# Antibody variants against ribonucleotide reductase stimulatory protein

The target, ribonucleotide reductase stimulatory protein from Bacillaceae: MKILFDSRTGNVKRFTEKLPFECEQITESSCVDEPYVLLTYTTGFGDLSPRTRQFLESNHRWLVAVAASGNRIWGDRFARSADLIATMYHVPILHKFELSGTATDVAHFIQEVHSIDNTNAKLSTKVGSA

The starting antibody Fv, numbered sequentially along its heavy (H:) and light (L:) chains: VH: EVQLVQSGAEVKKPGSSVKVSCKASGGSFSYSLISWVRQAPGQGLEWMGAIVHINGFTNYAQKFQGRVTITADESTSTAYMELSSLRSEDTAVYYCARQELEESGEWYWGQGTLVTVSS VL: NFMLTQPHSVSESPGKTVTISCTRSSGNIGSDNYQWYQQRPGSAPTTVIYENDQRPSGVPDRFSGSIDSSSNSASLTISGLKTEDEADYYCQSFLVDSLRLIFGGGTKLTVL

Co-folded model of the target and the binder:
Amino acid sequence: MKILFDSRTGNVKRFTEKLPFECEQITESSCVDEPYVLLTYTTGFGDLSPRTRQFLESNHRWLVAVAASGNRIWGDRFARSADLIATMYHVPILHKFELSGTATDVAHFIQEVHSIDNTNAKLSTKVGSA
Amino acid sequence: EVQLVQSGAEVKKPGSSVKVSCKASGGSFSYSLISWVRQAPGQGLEWMGAIVHINGFTNYAQKFQGRVTITADESTSTAYMELSSLRSEDTAVYYCARQELEESGEWYWGQGTLVTVSS
Amino acid sequence: NFMLTQPHSVSESPGKTVTISCTRSSGNIGSDNYQWYQQRPGSAPTTVIYENDQRPSGVPDRFSGSIDSSSNSASLTISGLKTEDEADYYCQSFLVDSLRLIFGGGTKLTVL
């Protein structure tokens, strides 16, 4: 599974450095033509970053799932960027974590990515078996 | 550069109150967690409570519930800890500690305020 | 609710390596992140490690931190010991949901 991320203060970047996946930071020219999971952050008012918003306008076709970093200080808006993306593009939220995450957050995210891969394999097998 | 400057040392009588200030500079004060920690002579660090400035959310250690009040004034970037009904065992150095919640997970400490409770 | 247990004291010679343990009494060590503070006599604590293994700017790379799930502990390792490292060291966990700080009892490091 391809992992793409958006990070402003380094929190999401530090989270990705703990993963056993190759992770790529999105840029304004990024273009994706294969299934991917997006890791992003939440702005201080519970919104999408401008870079994440612009990227998804052109690249949402292959988006499979989302995870987000946030800050519990925002209460109901904790990691709300993931909720916004899930609602806009009808994808599952794999995980929400605070700042750069804990070892438990990393383990949970890895498990969720593997679960997506297993589900996609079952769907492919189901189409081939009637 | 994040800096925390606390008010000066105080000598108090049993039964009175003390209010210690902690002025922050550098970083974003609004998105900070300010914790209050004390250290009695020869002892370890003891958490008293914390406040999140932007929404005023507070939590206190059970030991101090009812005696401690933590407040903040965003306009002056200052947090306050008030401890009432002072006893001799409240003699300690009182520290504020700050975590940047939006920029970094780093913790910064004030210089400490000695409060001496004696008759 | 859990406790963090540190050895009361450790000692080692200049130039050697010391490791200070911080053992969590209940729950998984990986459920939280851990900070390490240095405190010299008469001074406020200063951060030497945050988020398990991150060094603040200005902290020498001979200071390192880790967590270990098999021993359920966090560790501070100081290599190339210098006499200026003689201090008290505290581990601390931050419970994000309750804003609580949990401190270990502290370890006195003596550099002989």

Nothing here has been measured: all structures and effects on binding are computed predictions.

## 1. H:Y31D/L:N33L

If the H:Y31D/L:N33L variant were made, would it lose grip on the target?

Prediction: Yes, its grip would loosen greatly. In the starting design, H:Tyr31 rests against target Trp74, while L:Asn33 hydrogen-bonds to the backbone of target Gly101 and lies against Thr102. Aspartate lacks the aromatic ring, and leucine lacks the polar amide. Either loss could matter, but the variant cannot be placed reliably on the target. The starting design stays.

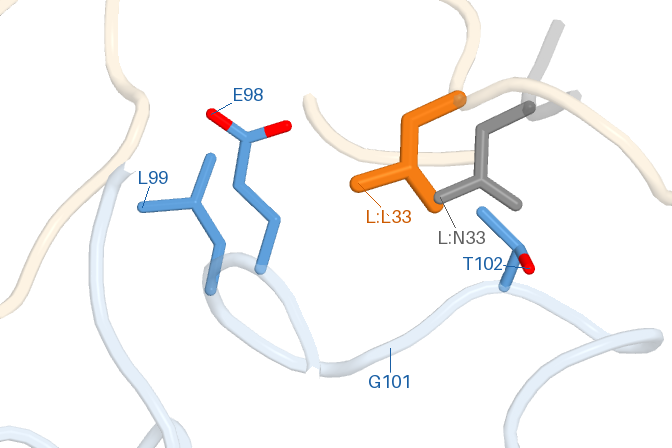
L:N33L, with the old side chain gray, the new one orange, and target Glu98, Leu99, Gly101 and Thr102 blue. Each close-up shows one of several predicted models, with close polar atoms joined by dashes; some don't hold up in repeat predictions, and the text doesn't count them.

## 2. L:S31Y

Can I order L:S31Y without worrying about losing binding?

Prediction: No, binding likely drops sharply. L:Ser31 only grazes target Thr102 and Thr104. A tyrosine ring may be too bulky here, though there is no dependable bound structure to confirm it. Serine stays.

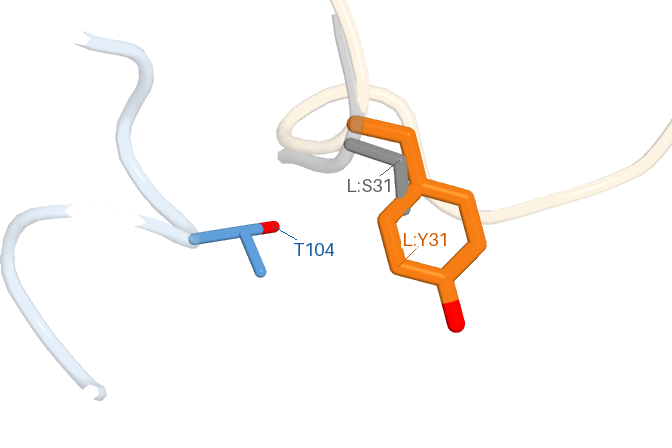
L:S31Y beside target Thr104.

## 3. L:V96S

If you tried L:V96S, what outcome for binding would you anticipate?

Prediction: An improvement. L:Val96 presses a nonpolar side chain against two charged target residues, Arg72 and Glu98. Serine instead hydrogen-bonds to Glu98, which probably suits this polar patch better. This variant becomes the best design so far.

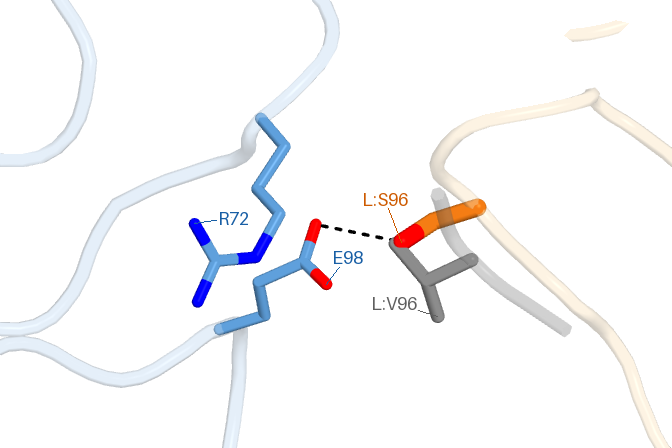
L:V96S with target Arg72 and Glu98.

## 4. H:E103L/H:S104D

Would an H:E103L/H:S104D variant lose grip on the target?

Prediction: No, its grip stays about the same. H:Glu103 makes a backbone hydrogen bond to target Asn11, whereas leucine just brushes Thr9 and Asn11. At H:104, aspartate skims target Asn11 and Arg14 as serine does. The glutamate seems dispensable, unless the swaps offset each other. Neither is kept.

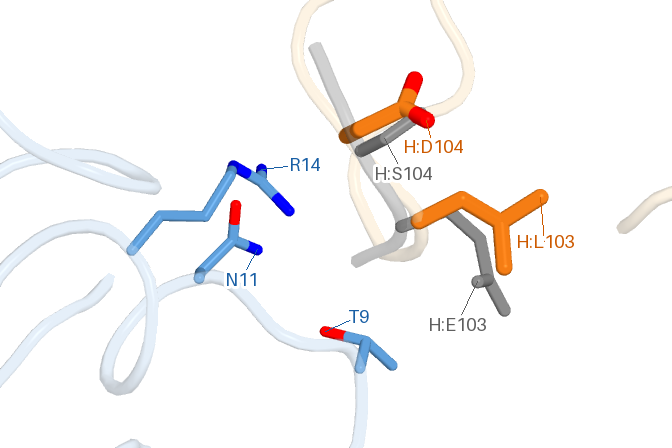
H:E103L/H:S104D with target Thr9, Asn11 and Arg14.

## 5. H:L101K/H:E102L

Can I order H:L101K/H:E102L without risking binding?

Prediction: No, binding likely falls steeply. H:Leu101 sits against target Ile73. H:Glu102 forms a salt bridge with target Arg8, a backbone hydrogen bond to Thr9 and a hydrogen bond to the Gly44 backbone. The variant has no trustworthy bound arrangement. Putting a charge beside Ile73 and taking one from beside Arg8 are both plausible causes. Both swaps are dropped.

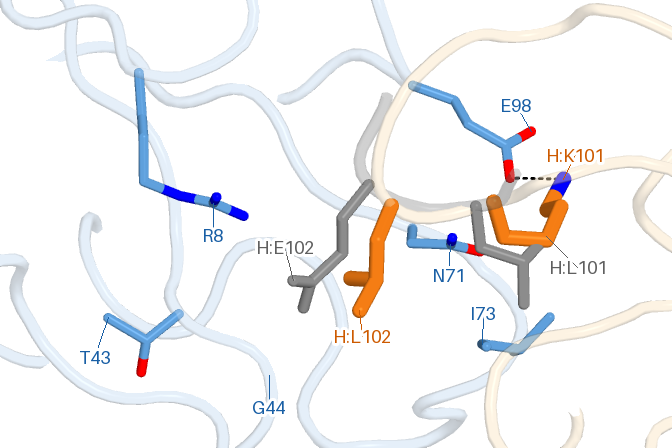
H:L101K/H:E102L with target Arg8, Thr43, Gly44, Asn71, Ile73 and Glu98.

## 6. H:E102S/L:E51D

What would you expect H:E102S/L:E51D to do to binding?

Prediction: A decline. Serine at H:102 gives up glutamate's salt bridge and hydrogen bonds, scarcely reaching target Arg8 and Thr9. Aspartate at L:51 keeps the hydrogen bond to target Ser100 but loses the salt bridge with Arg14, presumably because it is shorter. The cost cannot be divided between the swaps, and both glutamates stay.

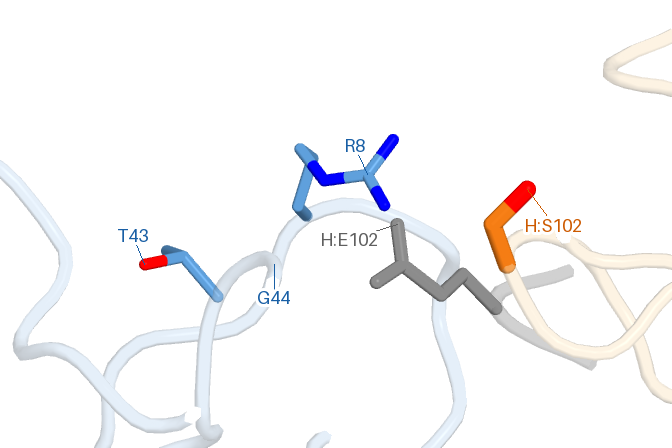
H:E102S with target Arg8, Thr43 and Gly44.

## 7. H:S104Q

If the H:S104Q variant were made, would its grip loosen?

Prediction: No, its grip is essentially unchanged. Serine lightly touches target Asn11 and Arg14, and glutamine adds only a glancing contact with Thr9. The longer side chain appears to find no firm partner, and the swap is not adopted.

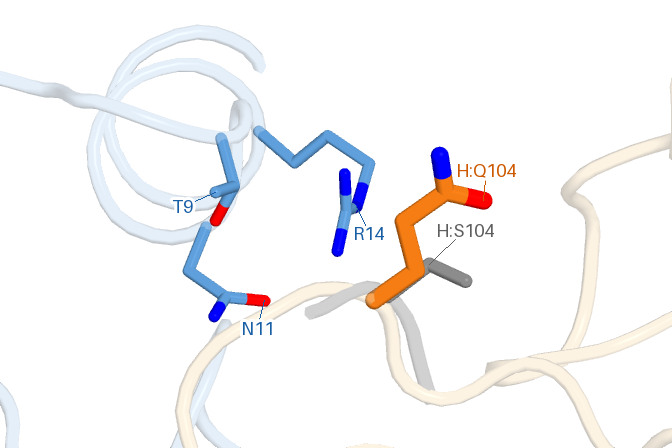
H:S104Q with target Thr9, Asn11 and Arg14.

## 8. H:Y31I/L:E51F

Can I order H:Y31I/L:E51F and expect to keep binding?

Prediction: No, binding likely drops. In the best design so far, H:Tyr31 lies against target Phe45 and Trp74, while isoleucine makes no consistent contact. Phenylalanine at L:51 leans on target Leu99 and Ser100, but forfeits the Arg14 salt bridge and Ser100 hydrogen bond. The new packing apparently cannot repay the combined losses, and the pair is set aside.

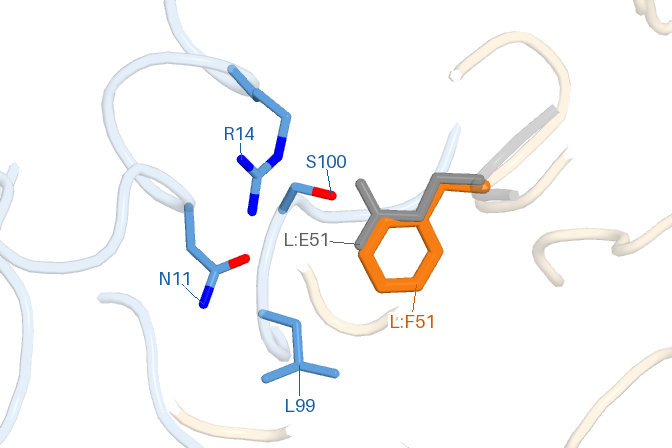
L:E51F with target Asn11, Arg14, Leu99 and Ser100.

## 9. L:N33V

If you tried L:N33V, what would you anticipate for binding?

Prediction: A large decline. Valine's side chain cannot reproduce the hydrogen bond from L:Asn33 to the target Gly101 backbone, and its branched shape may fit poorly against Thr102. That explanation is tentative because the variant's placement is uncertain, but this swap alone is enough to do the damage. Asparagine stays.

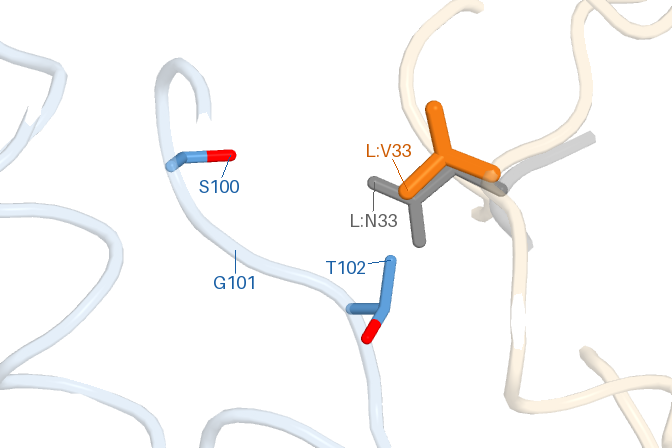
L:N33V with target Ser100, Gly101 and Thr102.

## 10. H:N55L/L:S31D

Would an H:N55L/L:S31D variant lose grip on the target?

Prediction: No, its grip would tighten. H:Asn55 hardly meets target Ile73, whereas leucine settles against both Ile73 and Trp74, matching their hydrophobic surface. At L:31, aspartate replaces serine's faint contacts with a hydrogen bond to target Thr104. Either swap or both may supply the gain, and both join the best design so far.

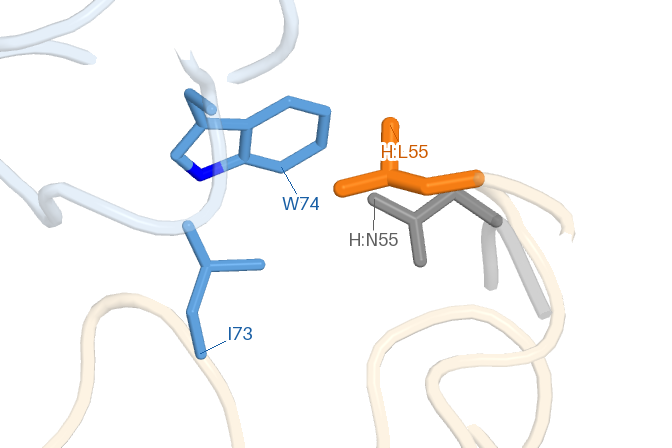
H:N55L with target Ile73 and Trp74.

## 11. H:F57K/H:S104G

Can I order H:F57K/H:S104G without worrying about losing binding?

Prediction: Yes, binding should improve. H:Phe57 has no lasting target contact, and lysine only grazes target Ile73. Glycine at H:104 trades light touches on target Asn11 and Arg14 for one on Leu99. These contacts do not explain the gain, although glycine might let the loop relax. Both swaps are carried forward.

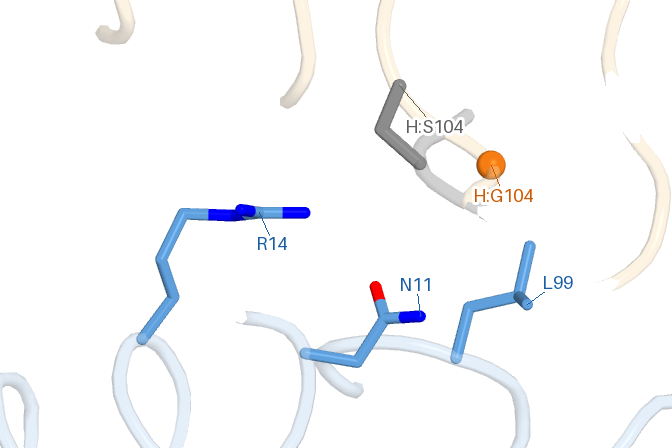
H:S104G with target Asn11, Arg14 and Leu99.

## 12. H:G104N/L:F94L

What outcome for binding would you anticipate from H:G104N/L:F94L?

Prediction: A decline. Where H:Gly104 skims target Leu99, asparagine makes a backbone hydrogen bond to Arg14. Leucine at L:94 loses phenylalanine's slight contact with target Ile73.

Elsewhere, the heavy chain gains packing against target Phe45, Ile73 and Trp74. However, H:Glu102 loses its backbone hydrogen bonds to target Thr9 and Asn11, and H:Glu103 no longer rests on Thr9. A shifted heavy-chain loop may be responsible, but neither swap is isolated. Neither is kept.

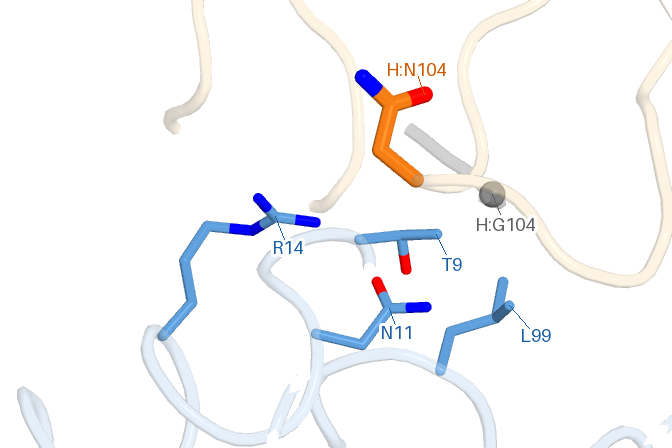
H:G104N with target Thr9, Asn11, Arg14 and Leu99.

## 13. H:Y31R/L:N33Y

If the H:Y31R/L:N33Y variant were made, would it lose grip?

Prediction: Yes, its grip would be far looser. Arginine at H:31 lies against target Phe45 instead of Trp74. Tyrosine at L:33 reaches further than asparagine, hydrogen-bonding to the backbone of target Glu98, Gly101 and Thr102 and packing along that stretch.

H:Glu103 gains a salt bridge with target Arg8, and L:Glu51 gains packing against Leu99. Yet the backbone hydrogen bonds from H:Glu102 to target Thr9 and Asn11, and from H:Glu103 to Asn11, disappear. The new contacts may come at the expense of the overall fit. Both swaps are dropped.

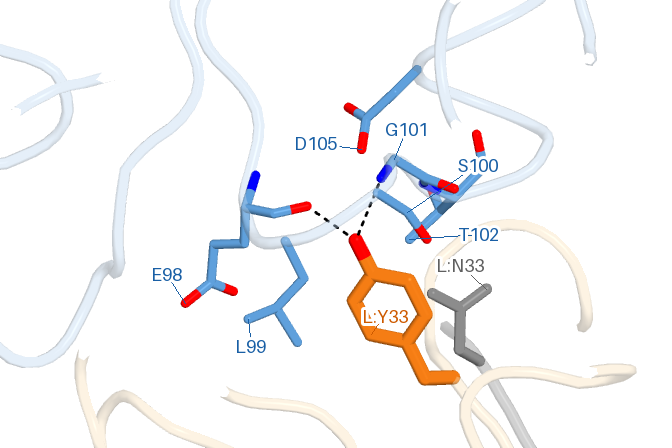
L:N33Y with target Glu98, Leu99, Ser100, Gly101, Thr102 and Asp105.

## 14. H:I54L/H:L55N

Can I order H:I54L/H:L55N without risking binding?

Prediction: No, binding likely weakens. Leucine at H:54 meets target Trp74 more fully than isoleucine does, but returning H:55 to asparagine surrenders its packing against Ile73 and Trp74. L:Asp31 gains a backbone hydrogen bond to target Thr104, while H:Leu101 loses its bond to Asn71 and H:Glu102 loses those to Asn11 and Gly44. Leucine at H:54 seems a poor substitute for leucine at H:55, and the pair is not adopted.

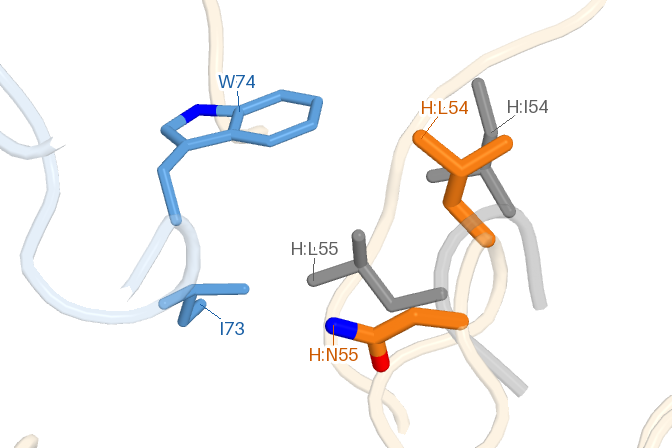
H:I54L/H:L55N with target Ile73 and Trp74.

## 15. H:E103T/L:S96F

If you tried H:E103T/L:S96F, how would you expect binding to respond?

Prediction: A decline. Threonine at H:103 keeps the backbone hydrogen bond to target Asn11 but loses the packing against Thr9. Phenylalanine at L:96 covers target Glu98 and Leu99 but cannot make serine's hydrogen bond to Glu98. Variant 3 suggests that this lost bond matters, though H:E103T may contribute. Neither swap is kept.

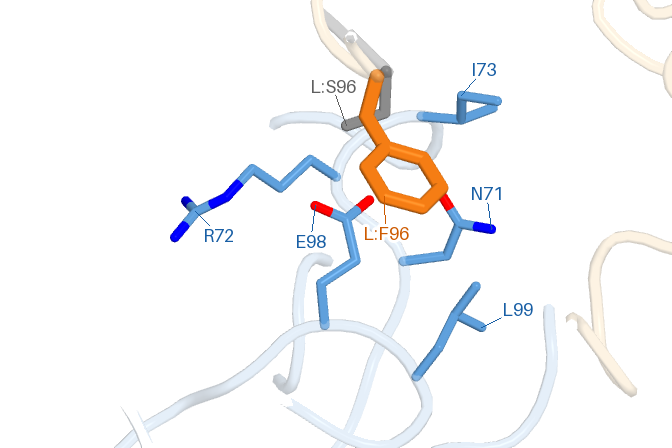
L:S96F with target Asn71, Arg72, Ile73, Glu98 and Leu99.

## What this target wants from a binder

The best design overall is variant 11, which carries H:N55L/H:F57K/H:S104G/L:S31D/L:V96S. It is predicted to bind far better than the start, with a confidently modelled interface.

Its sequence: VH: EVQLVQSGAEVKKPGSSVKVSCKASGGSFSYSLISWVRQAPGQGLEWMGAIVHILGKTNYAQKFQGRVTITADESTSTAYMELSSLRSEDTAVYYCARQELEEGGEWYWGQGTLVTVSS VL: NFMLTQPHSVSESPGKTVTISCTRSSGNIGDDNYQWYQQRPGSAPTTVIYENDQRPSGVPDRFSGSIDSSSNSASLTISGLKTEDEADYYCQSFLSDSLRLIFGGGTKLTVL

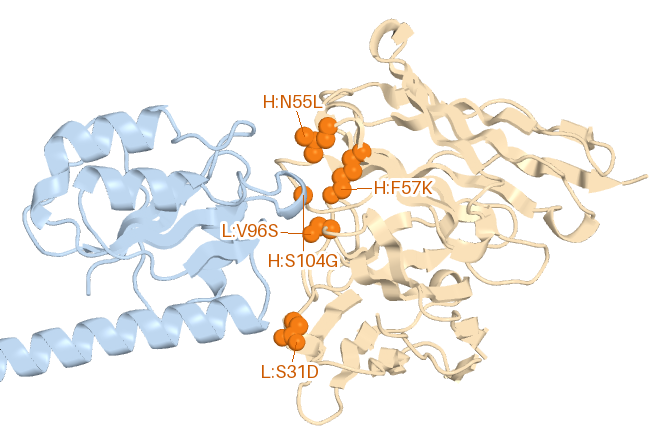
The whole final complex, with the target pale blue, the binder pale orange and side chains that differ from the start as orange spheres.

Around target Ile73 and Trp74, the predictions favor hydrophobic and aromatic side chains, supplied by H:Tyr31, H:Val52, H:Leu55, H:Leu101 and L:Leu99. At the target's Arg8 and Arg14, they favor acids long enough to form salt bridges: H:Glu102 and L:Glu51, respectively.

Along the target stretch from Glu98 to Thr104, they favor compact hydrogen-bonding residues. L:Ser96 pairs with Glu98, L:Asn33 with the Gly101 backbone, and L:Asp31 and the L:Gly30 backbone with Thr104. Position H:104 tolerates several side chains, and glycine there is favored together with H:Lys57.

The predictions argue against tyrosine at L:31, nonpolar or bulky replacements at L:33 and L:96, and combinations that remove the salt bridges. They also disfavor variants that break the hydrogen bonds between H:Glu102 and the target, even when those variants add contacts elsewhere.